# Tuning a nanobody against a bacterial mRNA interferase

Target, a bacterial mRNA interferase: MVIRKGSLYWVDFSPAKGSDPMGKRPGLVLQNDLLNDSKLNTVIVAAITSTMKFGELPGNVSLHKGEANLPRPSVINMTQIKTVDKRSLKEKIGTLSKDRMAQVHDGLNLIMDLSESLC

Starting nanobody, numbered sequentially along the chain: QVQLVETGGGLVQPGGSLRLSCTASGFIFRLYVMNWVRQAPGKGLEWLSGIAPVTGRTYYVDSVKGRFTISRDNAKNTLYLQMNSLQPDDTAVYFCARARGFDGRDVGAFPYWGQGTQVTVSS

In silico complex, binder last:
């Protein structure tokens, strides 16, 4: 399976870590493709939820049903960025548009405060 | 509660310019993407432009790119739209709007709107 930044995968976020009520959930690959194609065993993803109230949080991006082949209306949760084993990525769902990735990048800049010079 | 109040509309001649303002309250303005949307007479809502809070990255629909400039002043909680080279088909009610989060362009899903300001471009 080829892992690409901007693509969505079904992800097992909590494999074998005691009781996990979540199961597989969609995740957006944020890691750049030089690292995705490397020997690293891990990948950086943002969790995606169908709990639409999280769309109100600053930095988060809401997606329509069917967008990028998602089965439900969804939210990319920019405060749930996680490192997972590449083997936790299961089936590919789809790929976000360039416009959506621009929104995701704006959310990352907000959450991590990357673009402003702050004291 | 979220409030958005637009000002600066009016009557202008073709080729003219206007600057719209939107004063925001009831949320932390500097954390959100802000948008301009218009509704021409007898037509649906049209997303025009958005501006990101941290980077200041701007987004435009093709029909206004190069003529309209979105900007913001986070210290004054104010969003702006500079409209140049106005044409009669720019006649519309112009709204300031905020999406739920950082998703823009889907005006049907925007929960927060101002009351709008009328712009009329006529000889």
């Amino acid at each position: 399976m080829v892992i690409r930044k901007g693509s969505l995968y079904w992800v097992d976020f909590s494999p074998a870590k005691g009781s996990d009520p979540m199961g597989k959930r969609p995740g957006l690959v944020l890691q750049n493709d030089l690292l995705n194609d490397s020997k690293l065993n891990t990948v950086i993803v943002a969790a995606i939820t169908s709990t639409m109230k999280f769309g109100e949080l600053p930095g988060n991006v809401s997606l329509h049903k069917g967008e990028a082949n998602l089965p439900r209306p969804s939210v990319i949760n920019m405060t749930q960025i996680k490192t997972v084993d590449k083997r936790s990525l299961k089936e590919k769902i789809g790929t976000l548009s360039k416009d959506r990735m621009a929104q995701v990048h704006d959310g990352l800049n907000l959450i991590m405060d990357l673009s402003e010079s702050l004291c | 509660q979220v409030q958005l109040v637009e000002t600066g509309g009016g009557l202008v001649q073709p080729g003219g310019s206007l600057r719209l303002s939107c004063t925001a309250s009831g949320f932390i303005f500097r954390l959100y993407v802000m948008n301009w949307v218009r509704q021409a007479p007898g037509k649906g809502l049209e997303w025009l432009s958005g501006i990101a809070p941290v980077t200041g990255r701007t987004y435009y629909v093709d029909s206004v790119k190069g003529r309209f400039t979105i900007s913001r002043d986070n210290a004054k909680n104010t969003l702006y739209l500079q409209m140049n080279s106005l044409q009669p088909d720019d006649t519309a009610v112009y709204f300031c709007a905020r999406a739920r989060g950082f998703d823009g362009r889907d005006v049907g899903a925007f929960p927060y709107w101002g009351q709008g300001t009328q712009v009329t471009v006529s000889s």

Every structure here, and every gain, loss or lack of change in affinity, was estimated by computation and not measured.

## 1. D103P

The first candidate carried D103P in CDR3. The starting nanobody could not be placed reliably on the target, so its D103 had no known partners. The mutation was predicted to weaken binding. The placement stayed uncertain with proline, leaving no contacts to explain the result, and the starting design remained the parent sequence.

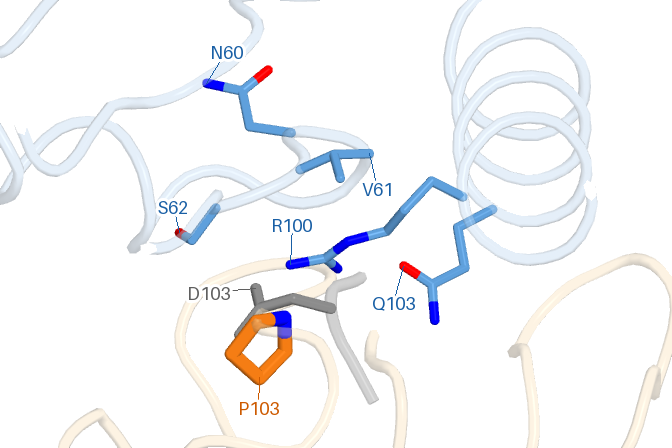
D103P is shown with the old side chain in gray, the new one in orange, and target N60, V61, S62, R100 and Q103 in blue. Each close-up shows one of several predicted models, with close polar atoms joined by dashes; some don't hold up in repeat predictions, and the text doesn't count them.

## 2. R100Y

R100Y exchanged a CDR3 arginine, whose contacts were likewise unknown, for an aromatic residue. Predicted affinity decreased. No dependable binding mode emerged to show whether the lost charge or the added ring mattered, and the mutation was dropped.

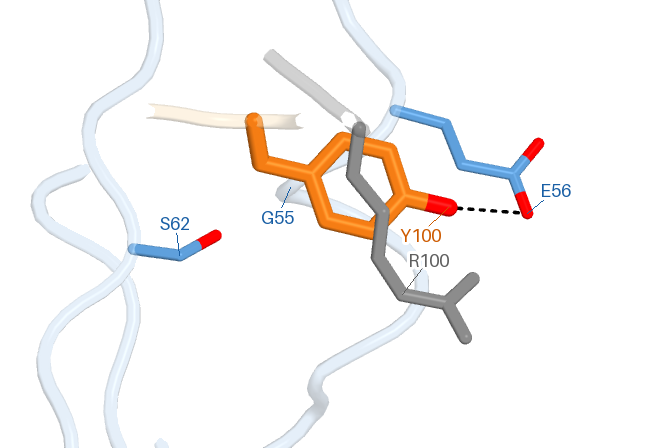
Nanobody R100Y is shown with target G55, E56 and S62.

## 3. G104E

G104E put an acidic side chain on a CDR3 glycine with no assignable contacts. This was expected to reduce affinity, so glycine was kept. Glutamate adds charge and restricts the backbone, but the complex remained too uncertain to implicate either effect.

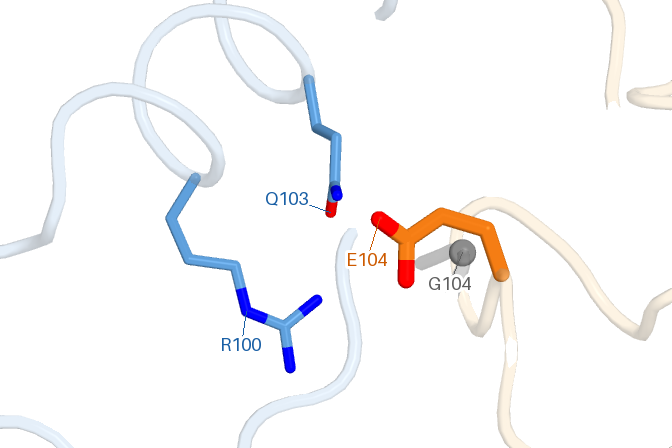
G104E appears beside target R100 and Q103.

## 4. F102Y

F102Y added a hydroxyl to a CDR3 phenylalanine whose position on the target was unresolved. The mutation was predicted to be damaging and was discarded. The tyrosine version had no trustworthy placement either, so the cause was unclear.

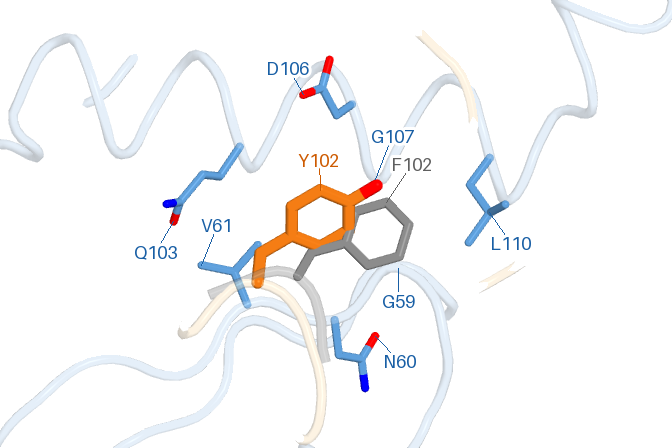
F102Y is drawn among target G59, N60, V61, D106, G107 and L110.

## 5. R105N

R105N replaced another CDR3 arginine, also without established partners, with a shorter, neutral amide. Predicted affinity fell. The model again offered no firm interface to interpret, and the parent sequence stayed the same.

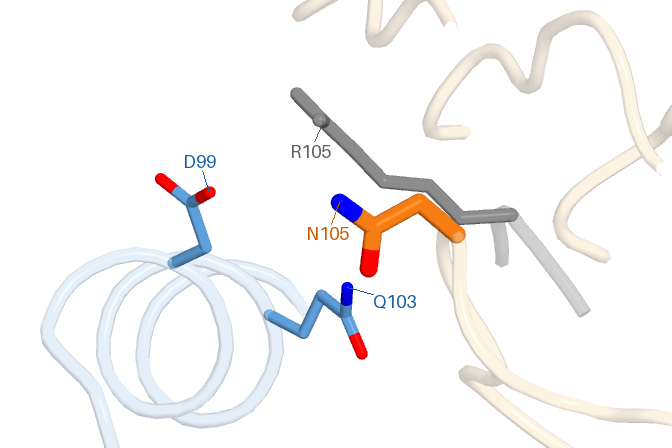
R105N is shown with target D99 and Q103.

## 6. D103N

D103N turned the CDR3 aspartate, which had no defined contacts, into its amide. The mutation was predicted to strengthen binding greatly, and this candidate became the parent sequence.

The nanobody now took up a well-defined position, with its N103 resting against target V61 and S62 and hydrogen bonding to the S62 backbone. Asparagine is almost the same size as aspartate, but it is neutral and can donate hydrogen bonds. Either property could suit a position next to target backbone, particularly at a site with several acidic residues.

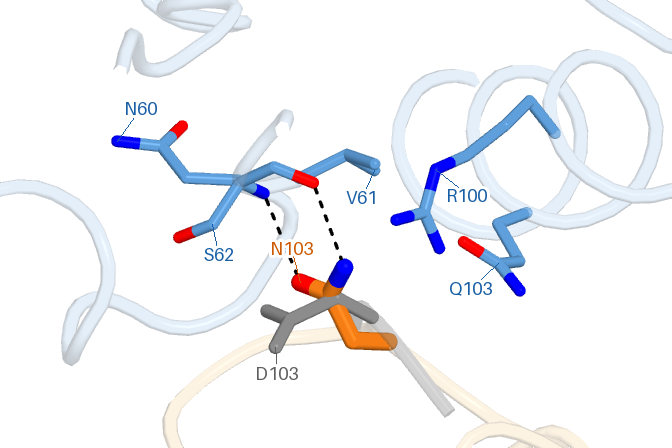
D103N is drawn with target N60, V61, S62, R100 and Q103.

## 7. R100L

R100L altered the nanobody arginine that lay against target E56 in the new parent sequence. A large decrease in predicted affinity followed, and the candidate was set aside. With leucine, the binding mode was no longer defined. Positive charge near the target glutamate may have helped to hold this version of CDR3 in place.

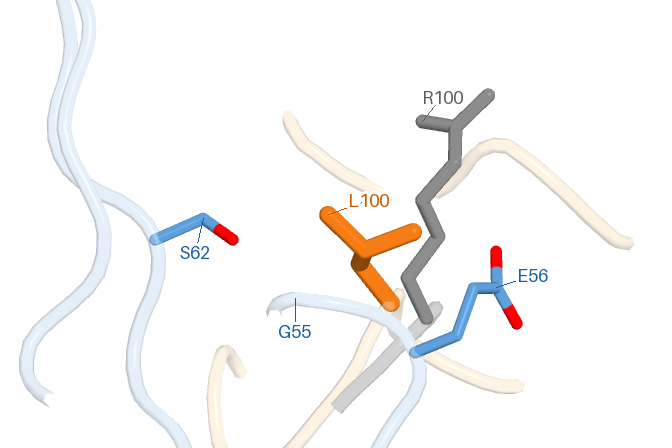
Nanobody R100L appears with target G55, E56 and S62.

## 8. Y32F

Y32F removed the hydroxyl from a CDR1 tyrosine that touched target P58 and hydrogen bonded to the backbone of target E56. The mutation was predicted to be tolerated, with affinity essentially unchanged. Phenylalanine kept the proline contact without the hydrogen bond, which suggests that the ring mattered more than the hydroxyl. The parent sequence retained tyrosine.

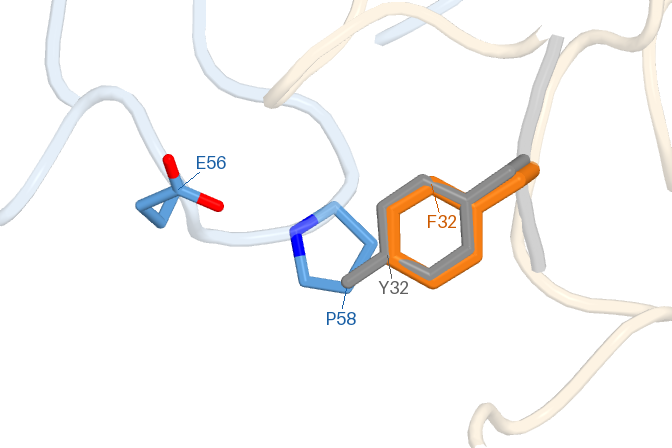
Y32F is shown beside target E56 and P58.

## 9. A52R

A52R introduced a long, basic side chain in CDR2, where alanine had sat against target D106. It was expected to reduce affinity and was not adopted.

The arginine formed a salt bridge with target D106 and also reached target Q103. However, nanobody V54 lost touch with target S115, nanobody T55 left target N109, and nanobody Y59 gave up its hydrogen bond to target D106. Making room for arginine probably cost the neighboring residues more than the salt bridge returned.

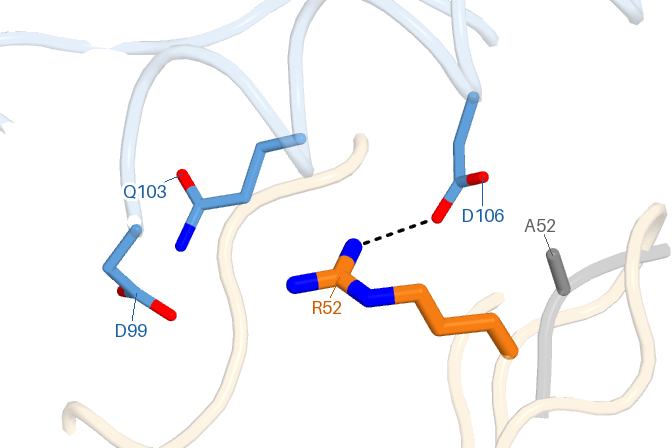
A52R is drawn with target D99, Q103 and D106.

## 10. N103Y

N103Y placed an aromatic ring where the nanobody's asparagine contacted target V61 and S62 and bonded to the S62 backbone. This was predicted to weaken binding severely, so asparagine stayed. The candidate could not be positioned reliably. Tyrosine was probably too large to reproduce the amide's close approach to the target backbone.

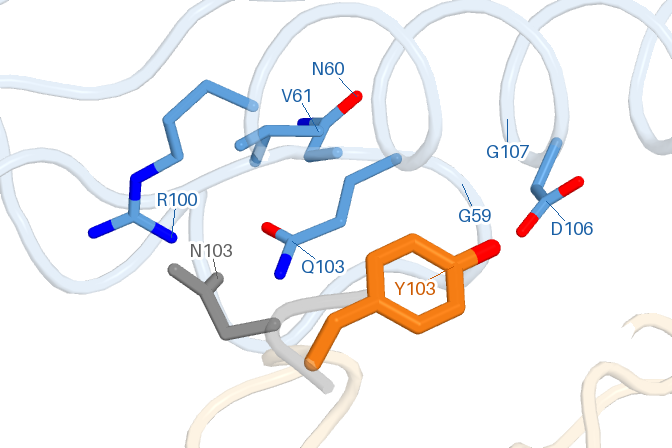
N103Y appears among target G59, N60, V61, R100, Q103, D106 and G107.

## 11. R105G

R105G removed the CDR3 side chain that formed a salt bridge with target D99. Predicted affinity dropped sharply, and the mutation was rejected. No clear binding mode survived. Loss of the charge pair is a plausible cause, in keeping with the earlier R105N result, although glycine may also have loosened the loop.

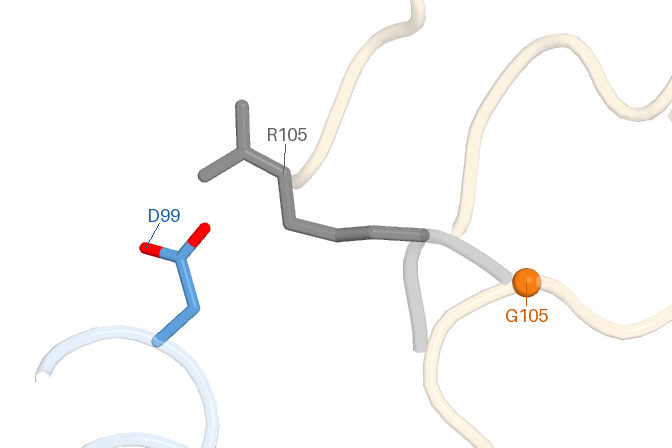
R105G is shown with target D99.

## 12. V33T/A52S/R57H/N103P

V33T/A52S/R57H/N103P spanned all three CDRs. In the parent sequence, V33 had no consistent target contact, A52 lay against target D106, and R57 only grazed that aspartate. Nanobody N103 touched target V61 and bonded to the backbone of target S62.

The combination was predicted to be highly damaging and was abandoned. Its interface could not be resolved. Proline cannot donate a hydrogen bond, which makes N103P a reasonable suspect, but the effects of the four mutations could not be separated.

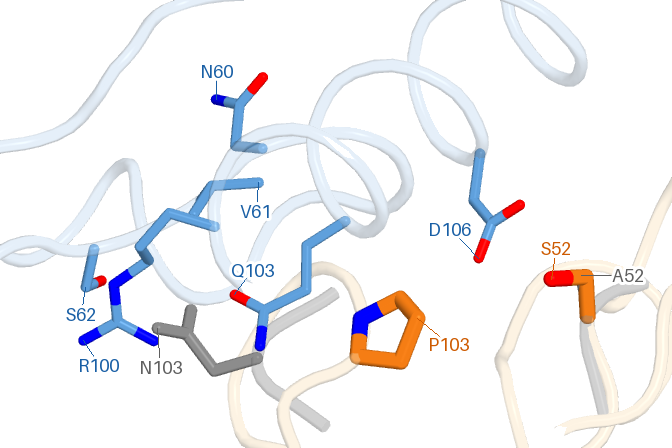
N103P and A52S are laid onto the parent sequence's pose, with target N60, V61, S62, R100, Q103 and D106.

## 13. Y32I

Y32I substituted a branched aliphatic residue for the CDR1 tyrosine that met target P58 and the backbone of target E56. It was expected to reduce affinity substantially, and tyrosine was kept. The nanobody lost its defined placement. Since phenylalanine had been tolerated, the likely problem was the missing ring, whose flat face can stack against proline in a way that isoleucine cannot.

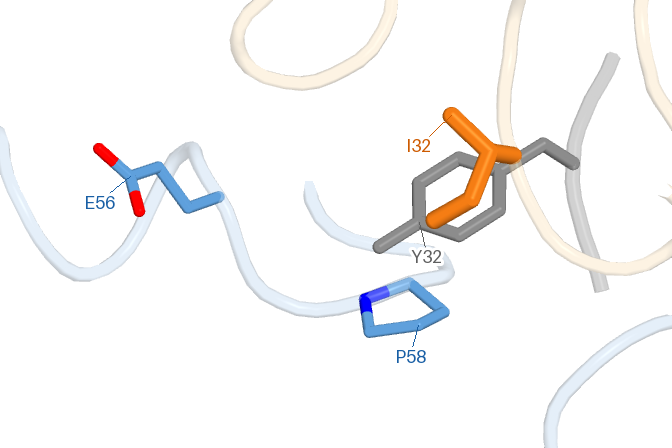
Y32I is drawn beside target E56 and P58.

## 14. A52N

A52N put a medium-sized polar residue in place of the CDR2 alanine touching target D106. Predicted affinity decreased, leaving the parent sequence unchanged.

The asparagine hydrogen bonded to target D106, and nanobody R57 gained a salt bridge to the same residue. Nanobody R100 also reached target G55 and the backbone of target M52. Meanwhile, nanobody V54 and Y59 lost their packing against target S115 and D106, respectively. A52R had disturbed these neighbors too, suggesting that a small residue at position 52 lets CDR2 sit better. New polar contacts alone did not ensure a gain.

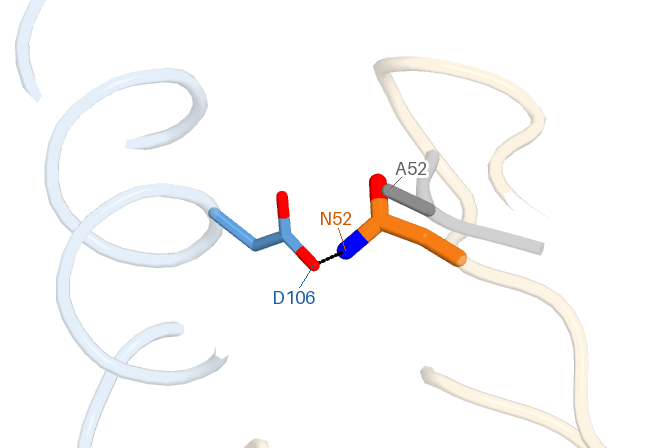
A52N is shown with target D106.

## 15. F102I

F102I changed a CDR3 phenylalanine that nestled against target P58, G59, D106, G107 and L110, while its backbone hydrogen bonded to that of target N60. The mutation was predicted to weaken binding and was not carried forward.

Isoleucine kept the backbone bond and touched target G59, N60, V61, Q103, D106 and G107, but not P58 or L110. Nanobody R100 gained contacts with target M52 and G55, and nanobody N103 bonded to target Q103. Nanobody V54 and Y59 again lost their packing against target S115 and D106. A side chain that branches so near the backbone may fit awkwardly on this glycine-lined surface.

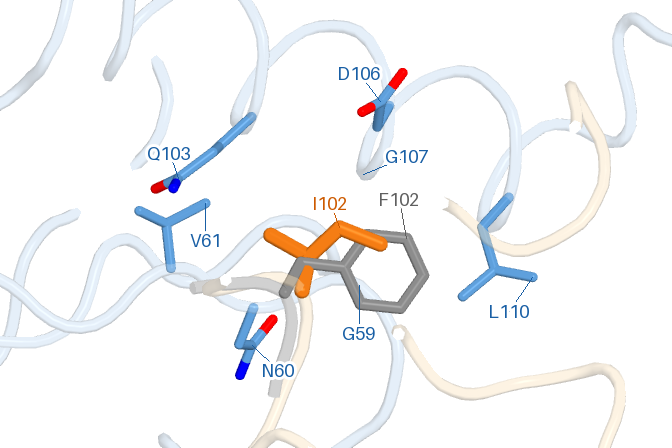
F102I appears among target G59, N60, V61, Q103, D106, G107 and L110.

## 16. F102M

F102M replaced the same phenylalanine, lying between target P58 and G59 and the target helix bearing D106, G107 and L110. Predicted affinity increased, and the candidate, carrying F102M/D103N, became the parent sequence.

Methionine preserved the backbone bond to target N60 and fitted against target G59, N60, V61, D106 and G107. In CDR2, P53 gained contact with target L110, T55 hydrogen bonded to target D106, and R57 reached target A102, although Y59 lost its packing against target D106.

Isoleucine had touched nearly the same residues, so the direct contacts do not explain the difference. A flexible, unbranched chain may fill the space while letting CDR2 settle closer, which would also fit the poorer prediction for the bulkier tyrosine.

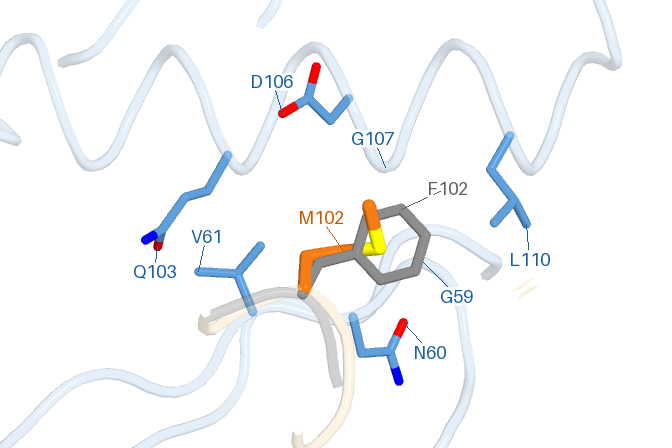
F102M appears among target G59, N60, V61, Q103, D106, G107 and L110.

## 17. M102F/N103P/R105Y/P111A

M102F/N103P/R105Y/P111A changed four CDR3 residues. Nanobody M102 had lain between the target's G59–V61 stretch and its D106 and G107, N103 had bonded to the target S62 backbone, and R105 had paired with target D99. Nanobody P111 had no persistent target contact.

Together, the mutations were expected to reduce affinity greatly, and none was kept. The complex had no reliable arrangement. Reversing F102M while removing both the amide and the positive charge may have undermined several anchors at once, though no single mutation could be blamed.

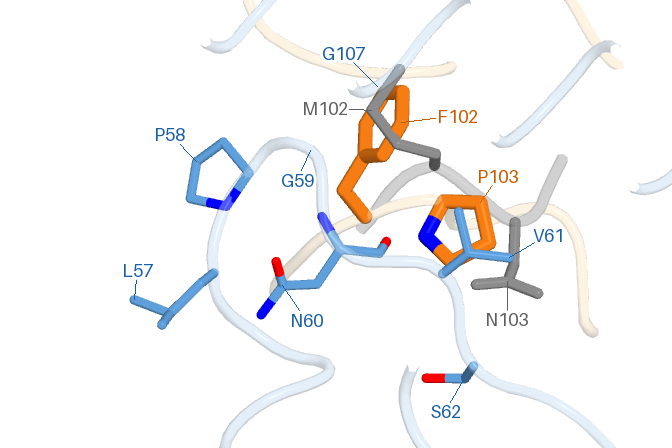
M102F and N103P are drawn with target L57, P58, G59, N60, V61, S62 and G107.

## 18. V33A/R100L/G104I/A109F

V33A/R100L/G104I/A109F shortened a CDR1 residue and made CDR3 more hydrophobic. Nanobody V33 and A109 had no lasting target contacts, and G104 only brushed target Q103. In this parent sequence, nanobody R100 lay against target G55 and E56, formed a salt bridge with E56, and hydrogen bonded to target S62 and the target M52 backbone.

The set was expected to enhance affinity and became the parent sequence. Nanobody L100 stayed against target G55 and E56 without the polar bonds, I104 pressed against target Q103, and F109 covered target S62, L63 and H64. Nanobody A33 made no regular contact. Elsewhere in the nanobody, T55 gained packing against target D106 and Y59 against target A102, Y32 traded target P58 for a bond to the target E56 backbone, and N103 lost target V61.

R100L alone had been predicted to be very damaging in an earlier parent sequence, so its effect appears to depend on context. The new packing at positions 104 and 109 may have compensated, or M102 may have made the arginine less necessary. None of the four mutations can be credited individually.

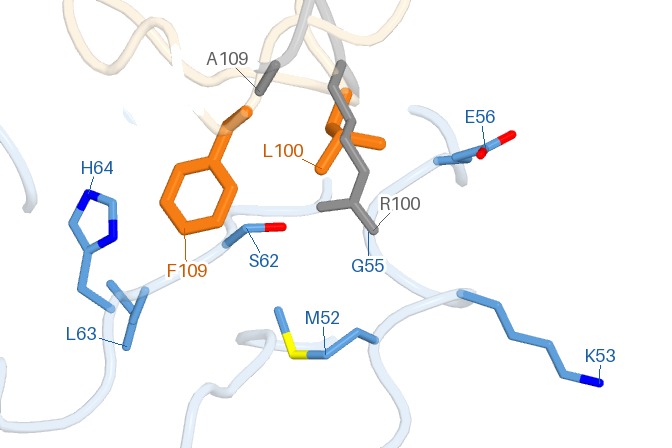
Nanobody R100L and A109F are shown with target M52, G55, E56, S62, L63 and H64.

## The resulting design

Candidate 18 was the best overall, with far higher predicted affinity than the starting nanobody and a confidently modelled interface. It carried V33A/R100L/F102M/D103N/G104I/A109F.

Final sequence: QVQLVETGGGLVQPGGSLRLSCTASGFIFRLYAMNWVRQAPGKGLEWLSGIAPVTGRTYYVDSVKGRFTISRDNAKNTLYLQMNSLQPDDTAVYFCARALGMNIRDVGFFPYWGQGTQVTVSS

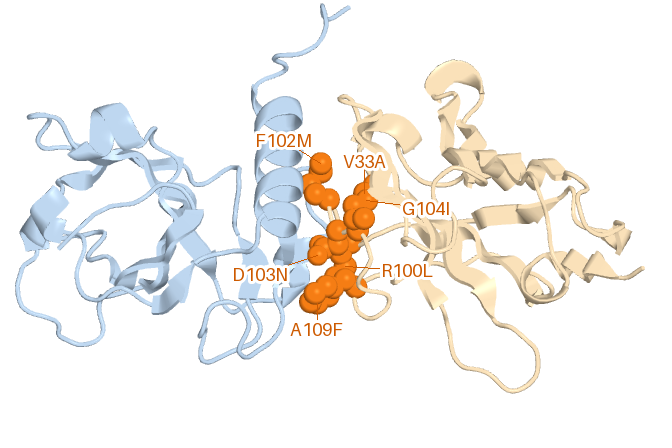
The whole final complex is shown with the target in pale blue, the nanobody in pale orange, and side chains that differ from the start as orange spheres.

## What this target wants from a binder

The predictions favor a CDR3 that follows the target backbone from G59 to S62. The clearest preference is for asparagine at nanobody position 103, a small, neutral amide that bonds to the backbone of target S62. At nanobody position 102, flexible, hydrophobic methionine is favored over phenylalanine, and phenylalanine over isoleucine or tyrosine.

Complementary charges flank this core in the model: nanobody R105 pairs with target D99, and nanobody D106, which was never varied, pairs with target R100. Hydrophobic L100, I104 and F109 in the nanobody complete the CDR3 surface, but they are supported only as a group, together with A33.

Outside CDR3, the predictions favor an aromatic ring at nanobody position 32, near target E56 and P58, and a small alanine at position 52. That leaves nanobody T55 and R57 to make the polar contacts with target D106, while nanobody L31, P53 and V54 cover target L110.

The predictions argue against aspartate, proline or tyrosine at nanobody position 103, glutamate at 104, loss of the arginine at 105, isoleucine at 32, and R100L on its own. They also disfavor arginine or asparagine at position 52, where a new bond to the target came at the expense of neighboring contacts.